# Antibody variants against an Oscillatoriophycideae aspartyl protease

The surface this antibody Fv covers on the Oscillatoriophycideae aspartyl protease is built from several strands, a short helical stretch and nearby loops. It mixes hydrophobic side chains with many acidic ones. All structures and binding outcomes here are computational estimates, and none has been measured.

Target sequence: MIQGEFNNRGELFFEVGLISADGEIVPVMAMLDTGFTGWLAIDNQDADSLGWRNYNYTRDMQTARGEAQFNLYEGKVVIEEEEFTVEVLGGNELVNIILGVLWLRTKRLVVDFPMGVLTLG

Starting Fv: VH: QVQLVQSGAEVKKPGASVKVSCKAFGYTSTNYPIHWVRQAPGQGLEWVGWISMLVRQQRYAQKFQGRVTMTRDTSISTAYMELSRLRSDDTAVYYCARPDSPYYKGLGSWGQGTMVTVSS VL: DIQMTQSPSSVSASVGDRVTIACQASQYVDTKVNWYQQRPGKAPQLLIYKASNLHSGVPSRFSGSGSGTDFTLTINSLQPEDFATYYCQQYQNGLYTFGGGTKLEIK

Predicted structure:
Amino acid sequence: MIQGEFNNRGELFFEVGLISADGEIVPVMAMLDTGFTGWLAIDNQDADSLGWRNYNYTRDMQTARGEAQFNLYEGKVVIEEEEFTVEVLGGNELVNIILGVLWLRTKRLVVDFPMGVLTLG
Amino acid sequence: QVQLVQSGAEVKKPGASVKVSCKAFGYTSTNYPIHWVRQAPGQGLEWVGWISMLVRQQRYAQKFQGRVTMTRDTSISTAYMELSRLRSDDTAVYYCARPDSPYYKGLGSWGQGTMVTVSS
Amino acid sequence: DIQMTQSPSSVSASVGDRVTIACQASQYVDTKVNWYQQRPGKAPQLLIYKASNLHSGVPSRFSGSGSGTDFTLTINSLQPEDFATYYCQQYQNGLYTFGGGTKLEIK
């Protein structure tokens, strides 16, 4: 179980690790977004900097501004020292690193704004 | 071994901005975040924020939100901290520092410090 | 943000003494606490990471303990070179907070 935090807009942030192709664990803050139906979304530039393999496929995803295309990568995420290999969607001009709803198939999310509680585990 | 070398001392007037640089040498872990920590004369340590040297992410202490901007140039292994709308109580030594491990976030490598003096 | 309350703010001790410095977090931080030594005019140096682990090259007379909210740095058999200011620091959720410092003065 990891503790997260709310930002000033009420968005849900957790610290996780990303593993680069060189095997280095890079700490990042990631936003959990239950409206994203995948594992991880990241800017293409960051996925490339991590050295993650681009499969040269795209996937169309519905966004608030309409349909957008995302590149497919394979990436590695660390939560509580446990490593996960997941499909990663790379987009252009993404401000946040995003954890999607697929994490919640095996991890319990607790969001309690009145008590200030945010956990994933 | 990693060595962090900072830019030289600065004297600024209130209302100005200052930009301090931190260059990392001794390549083996250039991907760890660079932290900035300041210390006013006779005072304790104060964390300003960190910037990732691999992905485009940074985080600031609440006190500095809106006045601090951290950037980096990975081609020369250099991080920058810019503090705007300077006040006299921003007078401090500004250190850059780096963790030794992504798990045990101890800041094991420190720059020599950059004195920033804000006076009329 | 998580507050770190460090006590005492200063202590005077003699060479050979045992000194204990306490730090309390305002919220649960697990073992995510580091300790630093800062000699006058120098940058801080990491002493203890993750509550209880000695950083490379740190003498064994230094030890750290604690978990949750209460943490302790202990110096056994104080030496003249231990005259310095000591800081605790938490790092929960990628937000760092230093304690106010403890100045150790040798009588």

HC and LC mark the antibody's heavy and light chains, and residues without either label belong to the target. Numbering is sequential along each chain. Each mutant is compared with the reference, the best design up to that point.

## Mutant 1: HC Arg59→His and HC Tyr103→Arg

Together, HC Arg59→His and HC Tyr103→Arg rank higher than the starting design, and both are carried forward. HC His59 still lies against Met29, with a hydrogen bond to Glu5 in place of the salt bridge. HC Tyr103 rested on Ile25 and Glu81, whereas the arginine only grazes Ile25. Elsewhere, HC Trp50 meets Met29, LC Gln92 settles against Gln3, and LC Asn93 leaves Gly4.

A positive charge may suit the acidic surroundings of Glu81, but this mutant alone cannot separate the two replacements.

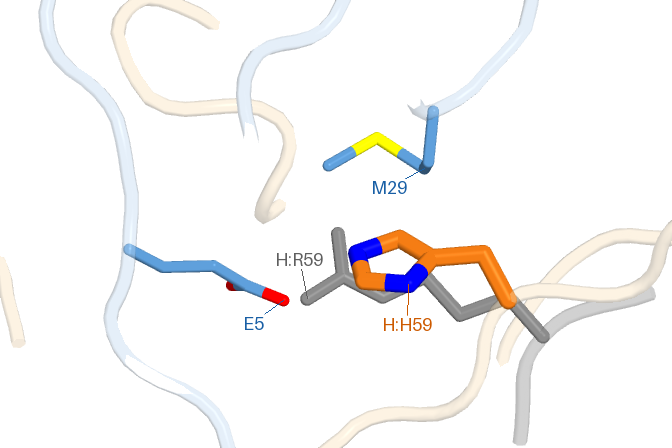
HC Arg59→His beside Glu5 and Met29, with the old side chain in gray, the new one in orange and target residues in blue. Here and below, any dashes link polar atoms that lie close in one sampled model; the description keeps to bonds found in a majority of the models.

## Mutant 2: HC Trp50→Tyr

HC Trp50→Tyr is predicted to weaken binding, so tryptophan stays. The tyrosine gains a hydrogen bond to Glu15 but gives up the packing against Met29, and HC Asn31 loses touch with Val26. The polar contact probably cannot make up for the broad nonpolar face of the indole.

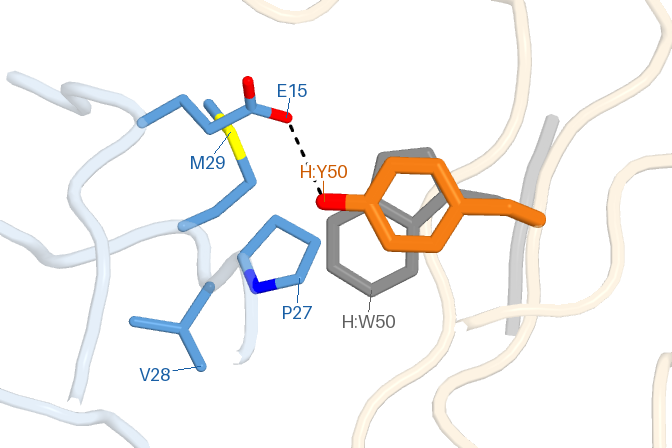
HC Trp50→Tyr with Glu15, Pro27, Val28 and Met29.

## Mutant 3: HC Leu54→Phe

With HC Leu54→Phe, predicted affinity decreases sharply, and the reference is unchanged. Leucine nestles among Val26, Ser49 and Leu50, where a strand meets the helix. Phenylalanine keeps these neighbors and also reaches Ser20, so lost contacts do not explain the result. The rigid ring may be the wrong size or shape for the space.

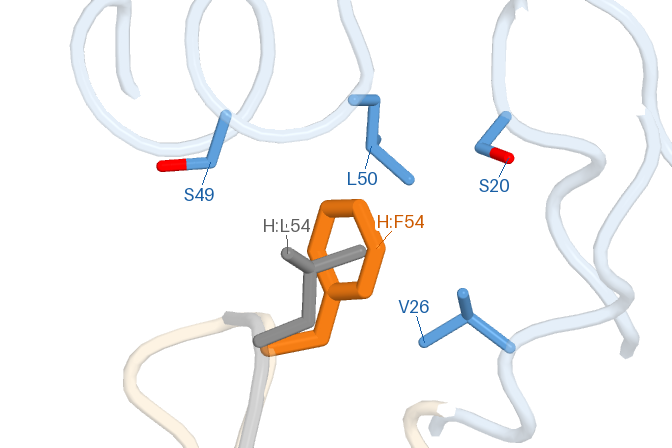
HC Leu54→Phe among Ser20, Val26, Ser49 and Leu50.

## Mutant 4: HC Trp50→His

HC Trp50→His ranks far lower and is dropped. Tryptophan lies against Met29, but the mutant cannot be placed reliably on the target, so its contacts are unknown. Since tyrosine also falls short, a reasonable inference is that smaller, more polar rings cover this strand poorly.

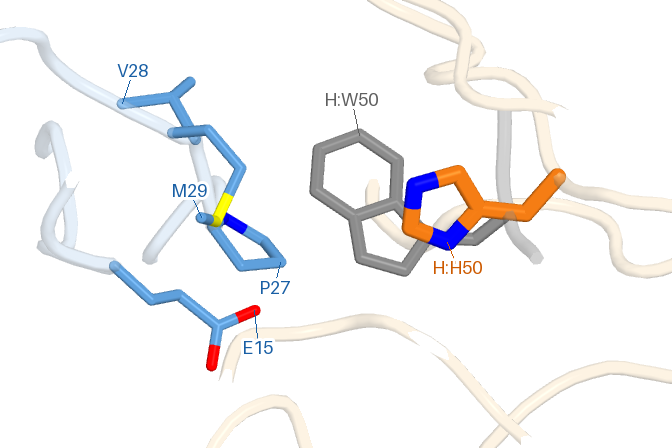
HC Trp50→His near Glu15, Pro27, Val28 and Met29.

## Mutant 5: HC Asn31→Gly

The modelled interface improves with HC Asn31→Gly, which joins the reference. Asparagine donated a hydrogen bond to Asp22 and touched Glu24 and Val26. Glycine trades all of that for a backbone hydrogen bond to Glu24. Its conformational freedom may let CDR-H1 sit more comfortably against the strand.

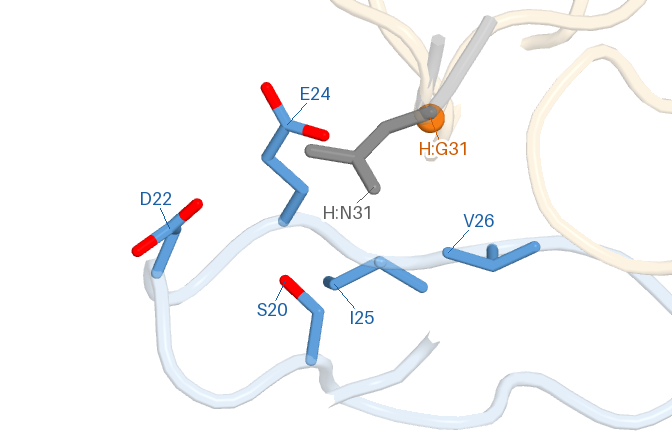
HC Asn31→Gly alongside Asp22, Glu24 and Val26.

## Mutant 6: HC Leu54→Glu

HC Leu54→Glu is computed to be strongly unfavorable, and leucine is retained. No dependable bound arrangement emerges for this mutant. In the leucine's place, a carboxylate would have to shed water beside Val26 and Leu50 on an already acidic target, which is a plausible source of the penalty.

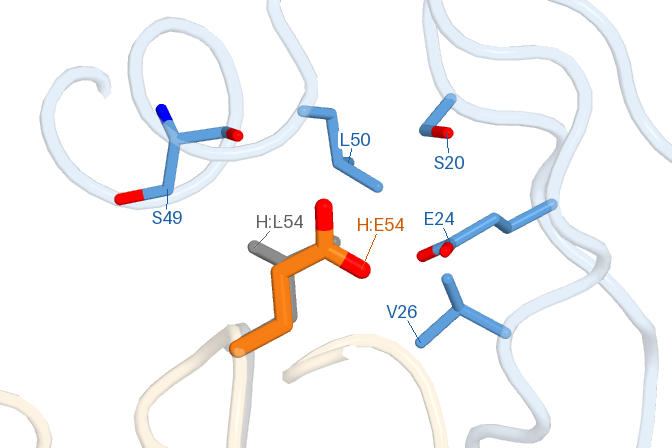
HC Leu54→Glu, overlaid on the reference pose, with Glu24, Val26, Ser49 and Leu50.

## Mutant 7: HC His59→Arg

The reversion HC His59→Arg leaves predicted affinity about the same, so histidine remains. Arginine restores the salt bridge to Glu5 and keeps the Met29 contact. The HC Thr30 backbone bonds to Glu24 and LC Asn93 engages Gly4, while LC Gln92 loses its packing with Gln3. Glu80 loses both its salt bridge to LC Lys32 and its close approach to the like-charged LC Asp30.

These shifts appear to cancel. The tie also suggests that HC Arg103 supplies the gain in mutant 1, although the background now includes HC Gly31.

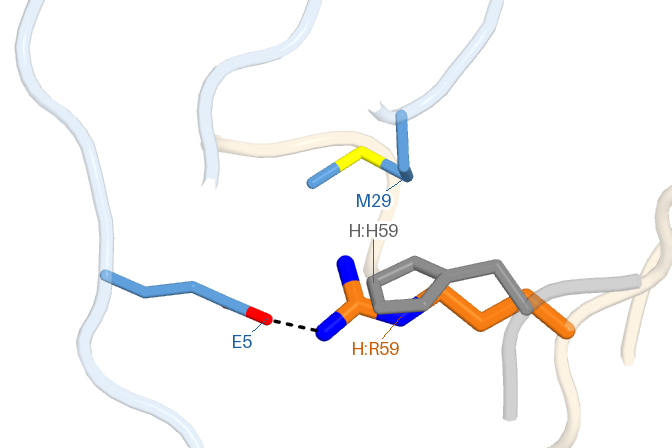
HC His59→Arg next to Glu5 and Met29.

## Mutant 8: HC Gln57→Phe

Under HC Gln57→Phe the modelled interface deteriorates, and the replacement is set aside. Glutamine lies along Val28 and Met29 and hydrogen bonds to the Met29 backbone. Phenylalanine preserves the packing but cannot form that bond, probably leaving a backbone group without a partner.

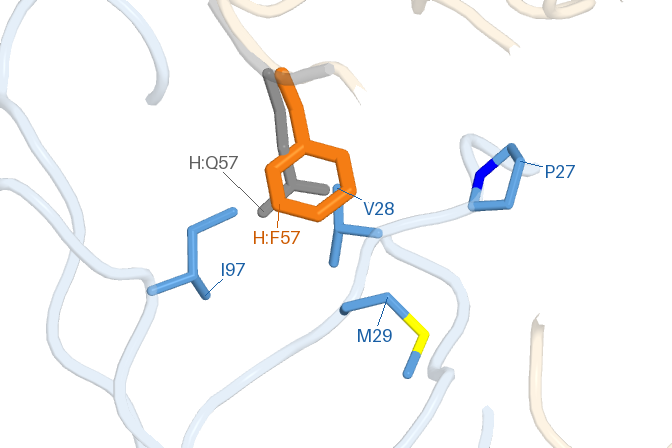
HC Gln57→Phe with Pro27, Val28, Met29 and Ile97.

## Mutant 9: HC Gln57→Ile

HC Gln57→Ile ranks lower, so the reference keeps glutamine. Isoleucine touches Val28 and reaches Ile97, but loses Met29 along with the hydrogen bond to its backbone. An aromatic and a branched side chain now share the same deficit, which points to that bond as the useful feature.

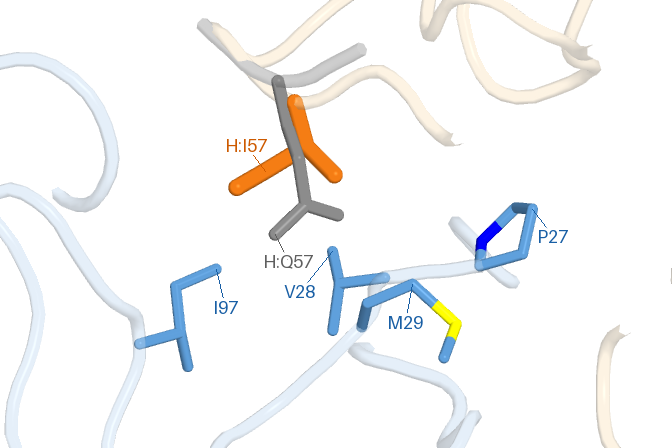
HC Gln57→Ile beside Pro27, Val28, Met29 and Ile97.

## Mutant 10: HC Pro102→Ser

HC Pro102→Ser is predicted to strengthen binding, and this mutant becomes the reference. Both residues rest against Ile25, so the contacts offer no explanation. Removing the proline ring might let the CDR-H3 backbone relax into a better fit.

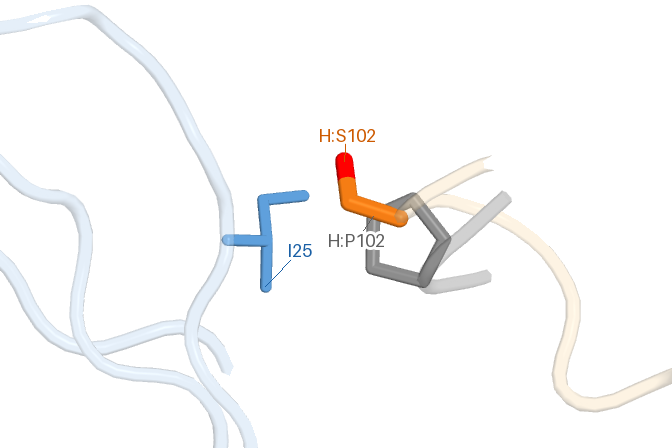
HC Pro102→Ser next to Ile25.

## Mutant 11: LC Tyr28→Leu

LC Tyr28→Leu ranks level with the reference and is not adopted. Either residue hydrogen bonds to Gln3 through its own backbone, so the aromatic ring seems to add little.

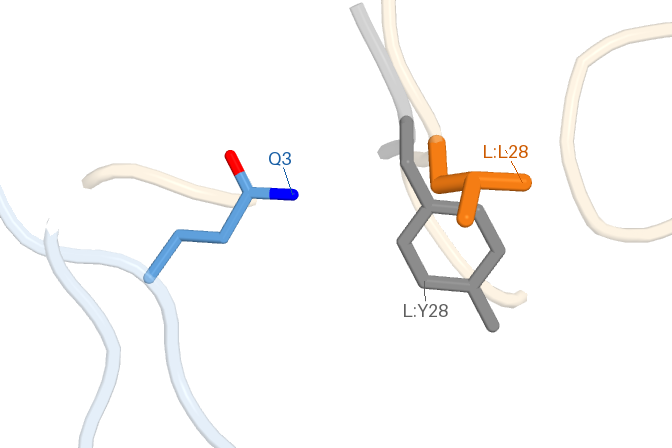
LC Tyr28→Leu near Gln3.

## Mutant 12: HC Ser102→Asn

With HC Ser102→Asn, predicted affinity holds steady, and serine stays. Asparagine keeps the Ile25 contact, adds a hydrogen bond to that residue's backbone and reaches Pro27, while HC Leu54 slips off Leu50. The extra contacts bring no net benefit, consistent with the idea that leaving proline behind is what matters here.

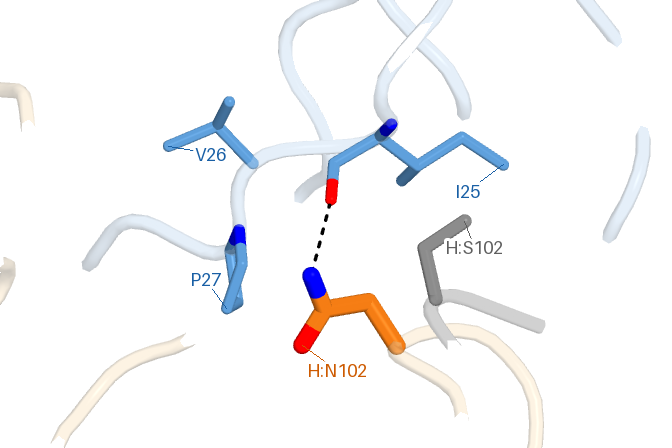
HC Ser102→Asn along Ile25, Val26 and Pro27.

## Mutant 13: LC Tyr28→Glu

LC Tyr28→Glu is computed to be roughly neutral, leaving the reference as it is. The backbone hydrogen bond to Gln3 persists. The new charge presumably remains in solvent, clear of the target's acidic groups.

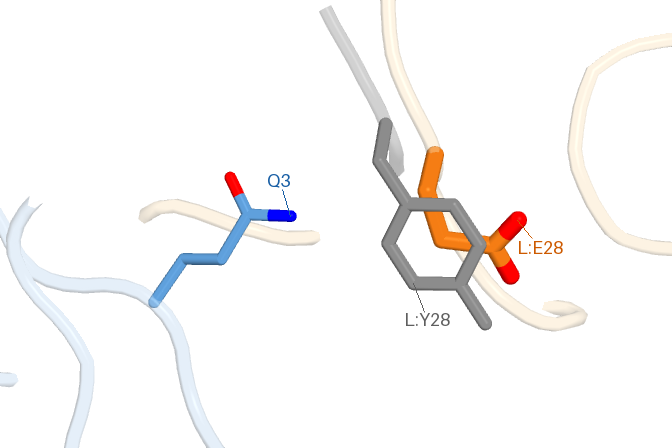
LC Tyr28→Glu with Gln3.

## Mutant 14: LC Lys50→Tyr and LC Gln92→His

Combining LC Lys50→Tyr with LC Gln92→His decreases predicted affinity, and neither is kept. LC Lys50 forms a salt bridge with Glu81, whereas tyrosine finds no lasting contact. LC His92 sits against Gln3 much as glutamine does. HC Arg103 picks up a salt bridge to Glu81, but LC Lys32 loses its own to Glu80, and LC Asp30 no longer sits close to that like charge.

Weaker charge pairing between the light chain and this acidic loop is the likeliest cause, though neither replacement is tested alone.

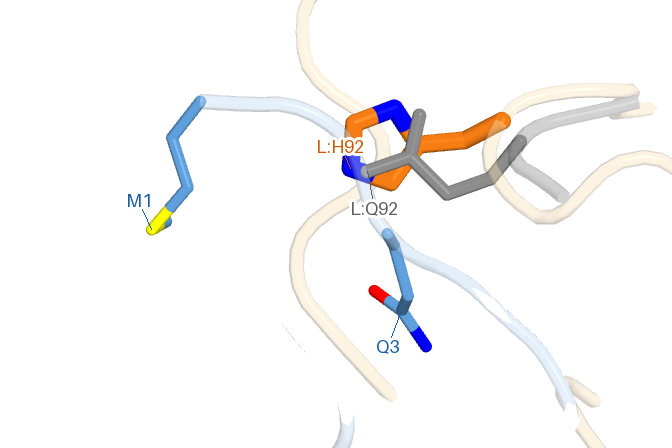
LC Gln92→His beside Met1 and Gln3.

## Mutant 15: LC Tyr28→Gly

LC Tyr28→Gly makes no appreciable difference to the ranking, so tyrosine remains. The backbone bond to Gln3 survives even without a side chain, supporting the view that this position acts through its main chain.

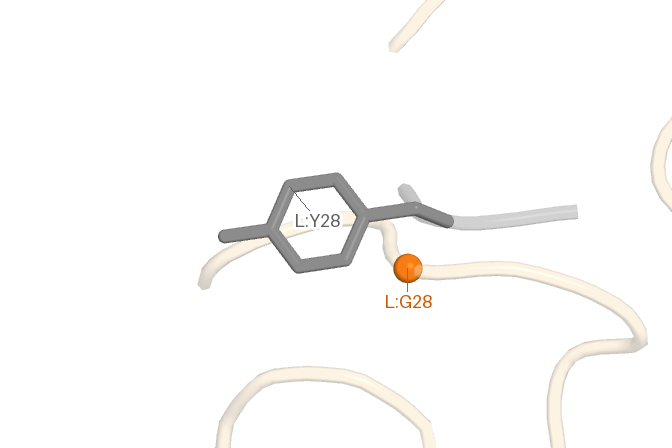
LC Tyr28→Gly, with no target residue near enough to be drawn.

## Mutant 16: HC Trp50→Met and HC Gln57→Ile

Paired, HC Trp50→Met and HC Gln57→Ile are predicted to weaken binding greatly, and both are discarded. In the current reference, HC Trp50 covers Pro27 and Val28, while methionine merely brushes Pro27. Isoleucine again exchanges Met29 and its backbone bond for Ile97, and HC Gly31 loses its bond to Glu24.

The drop is larger than for HC Ile57 alone, which suggests that losing tryptophan adds to the damage, although that earlier comparison lacks HC Ser102.

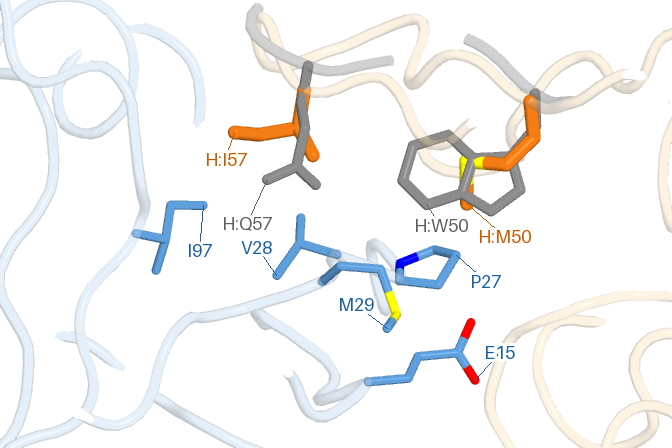
HC Trp50→Met and HC Gln57→Ile with Glu15, Pro27, Val28, Met29 and Ile97.

## The best design and what the predictions favor

Mutant 10 is the best overall and ranks far higher than the start, with a confidently predicted interface. It carries HC Asn31→Gly, HC Arg59→His, HC Pro102→Ser and HC Tyr103→Arg.

Final Fv: VH: QVQLVQSGAEVKKPGASVKVSCKAFGYTSTGYPIHWVRQAPGQGLEWVGWISMLVRQQHYAQKFQGRVTMTRDTSISTAYMELSRLRSDDTAVYYCARPDSSRYKGLGSWGQGTMVTVSS VL: DIQMTQSPSSVSASVGDRVTIACQASQYVDTKVNWYQQRPGKAPQLLIYKASNLHSGVPSRFSGSGSGTDFTLTINSLQPEDFATYYCQQYQNGLYTFGGGTKLEIK

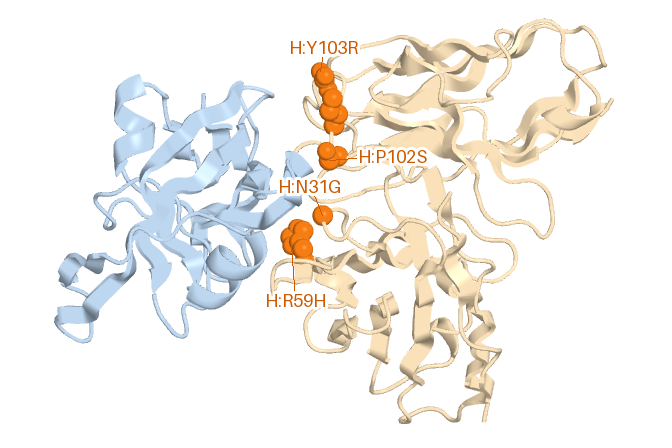
The whole final complex, with the target in pale blue, the binder in pale orange and side chains that differ from the start as orange spheres.

The predictions favor an interface centered on CDR-H2. It calls for a broad aromatic face at HC Trp50 over Pro27 and Val28, a medium aliphatic side chain at HC Leu54 against Ser49 and Leu50, and an amide at HC Gln57 that can bond to the Met29 backbone. In the neighboring loops, glycine is preferred at HC 31, and serine or asparagine over proline at HC 102.

Around this center, the model pairs the target's acids with positive side chains: HC Arg56 with Asp43 and Asp46, HC Lys105 with Glu15, LC Lys32 with Glu80, and LC Lys50 with Glu81. None of these is replaced on its own, so their individual value is inferred. HC 59 accepts histidine or arginine, and LC 28 tolerates every replacement tried.

The predictions argue against smaller side chains at HC 50, an aromatic ring or an acid at HC 54, purely hydrophobic residues at HC 57 and, less certainly, removing the positive charge at LC 50.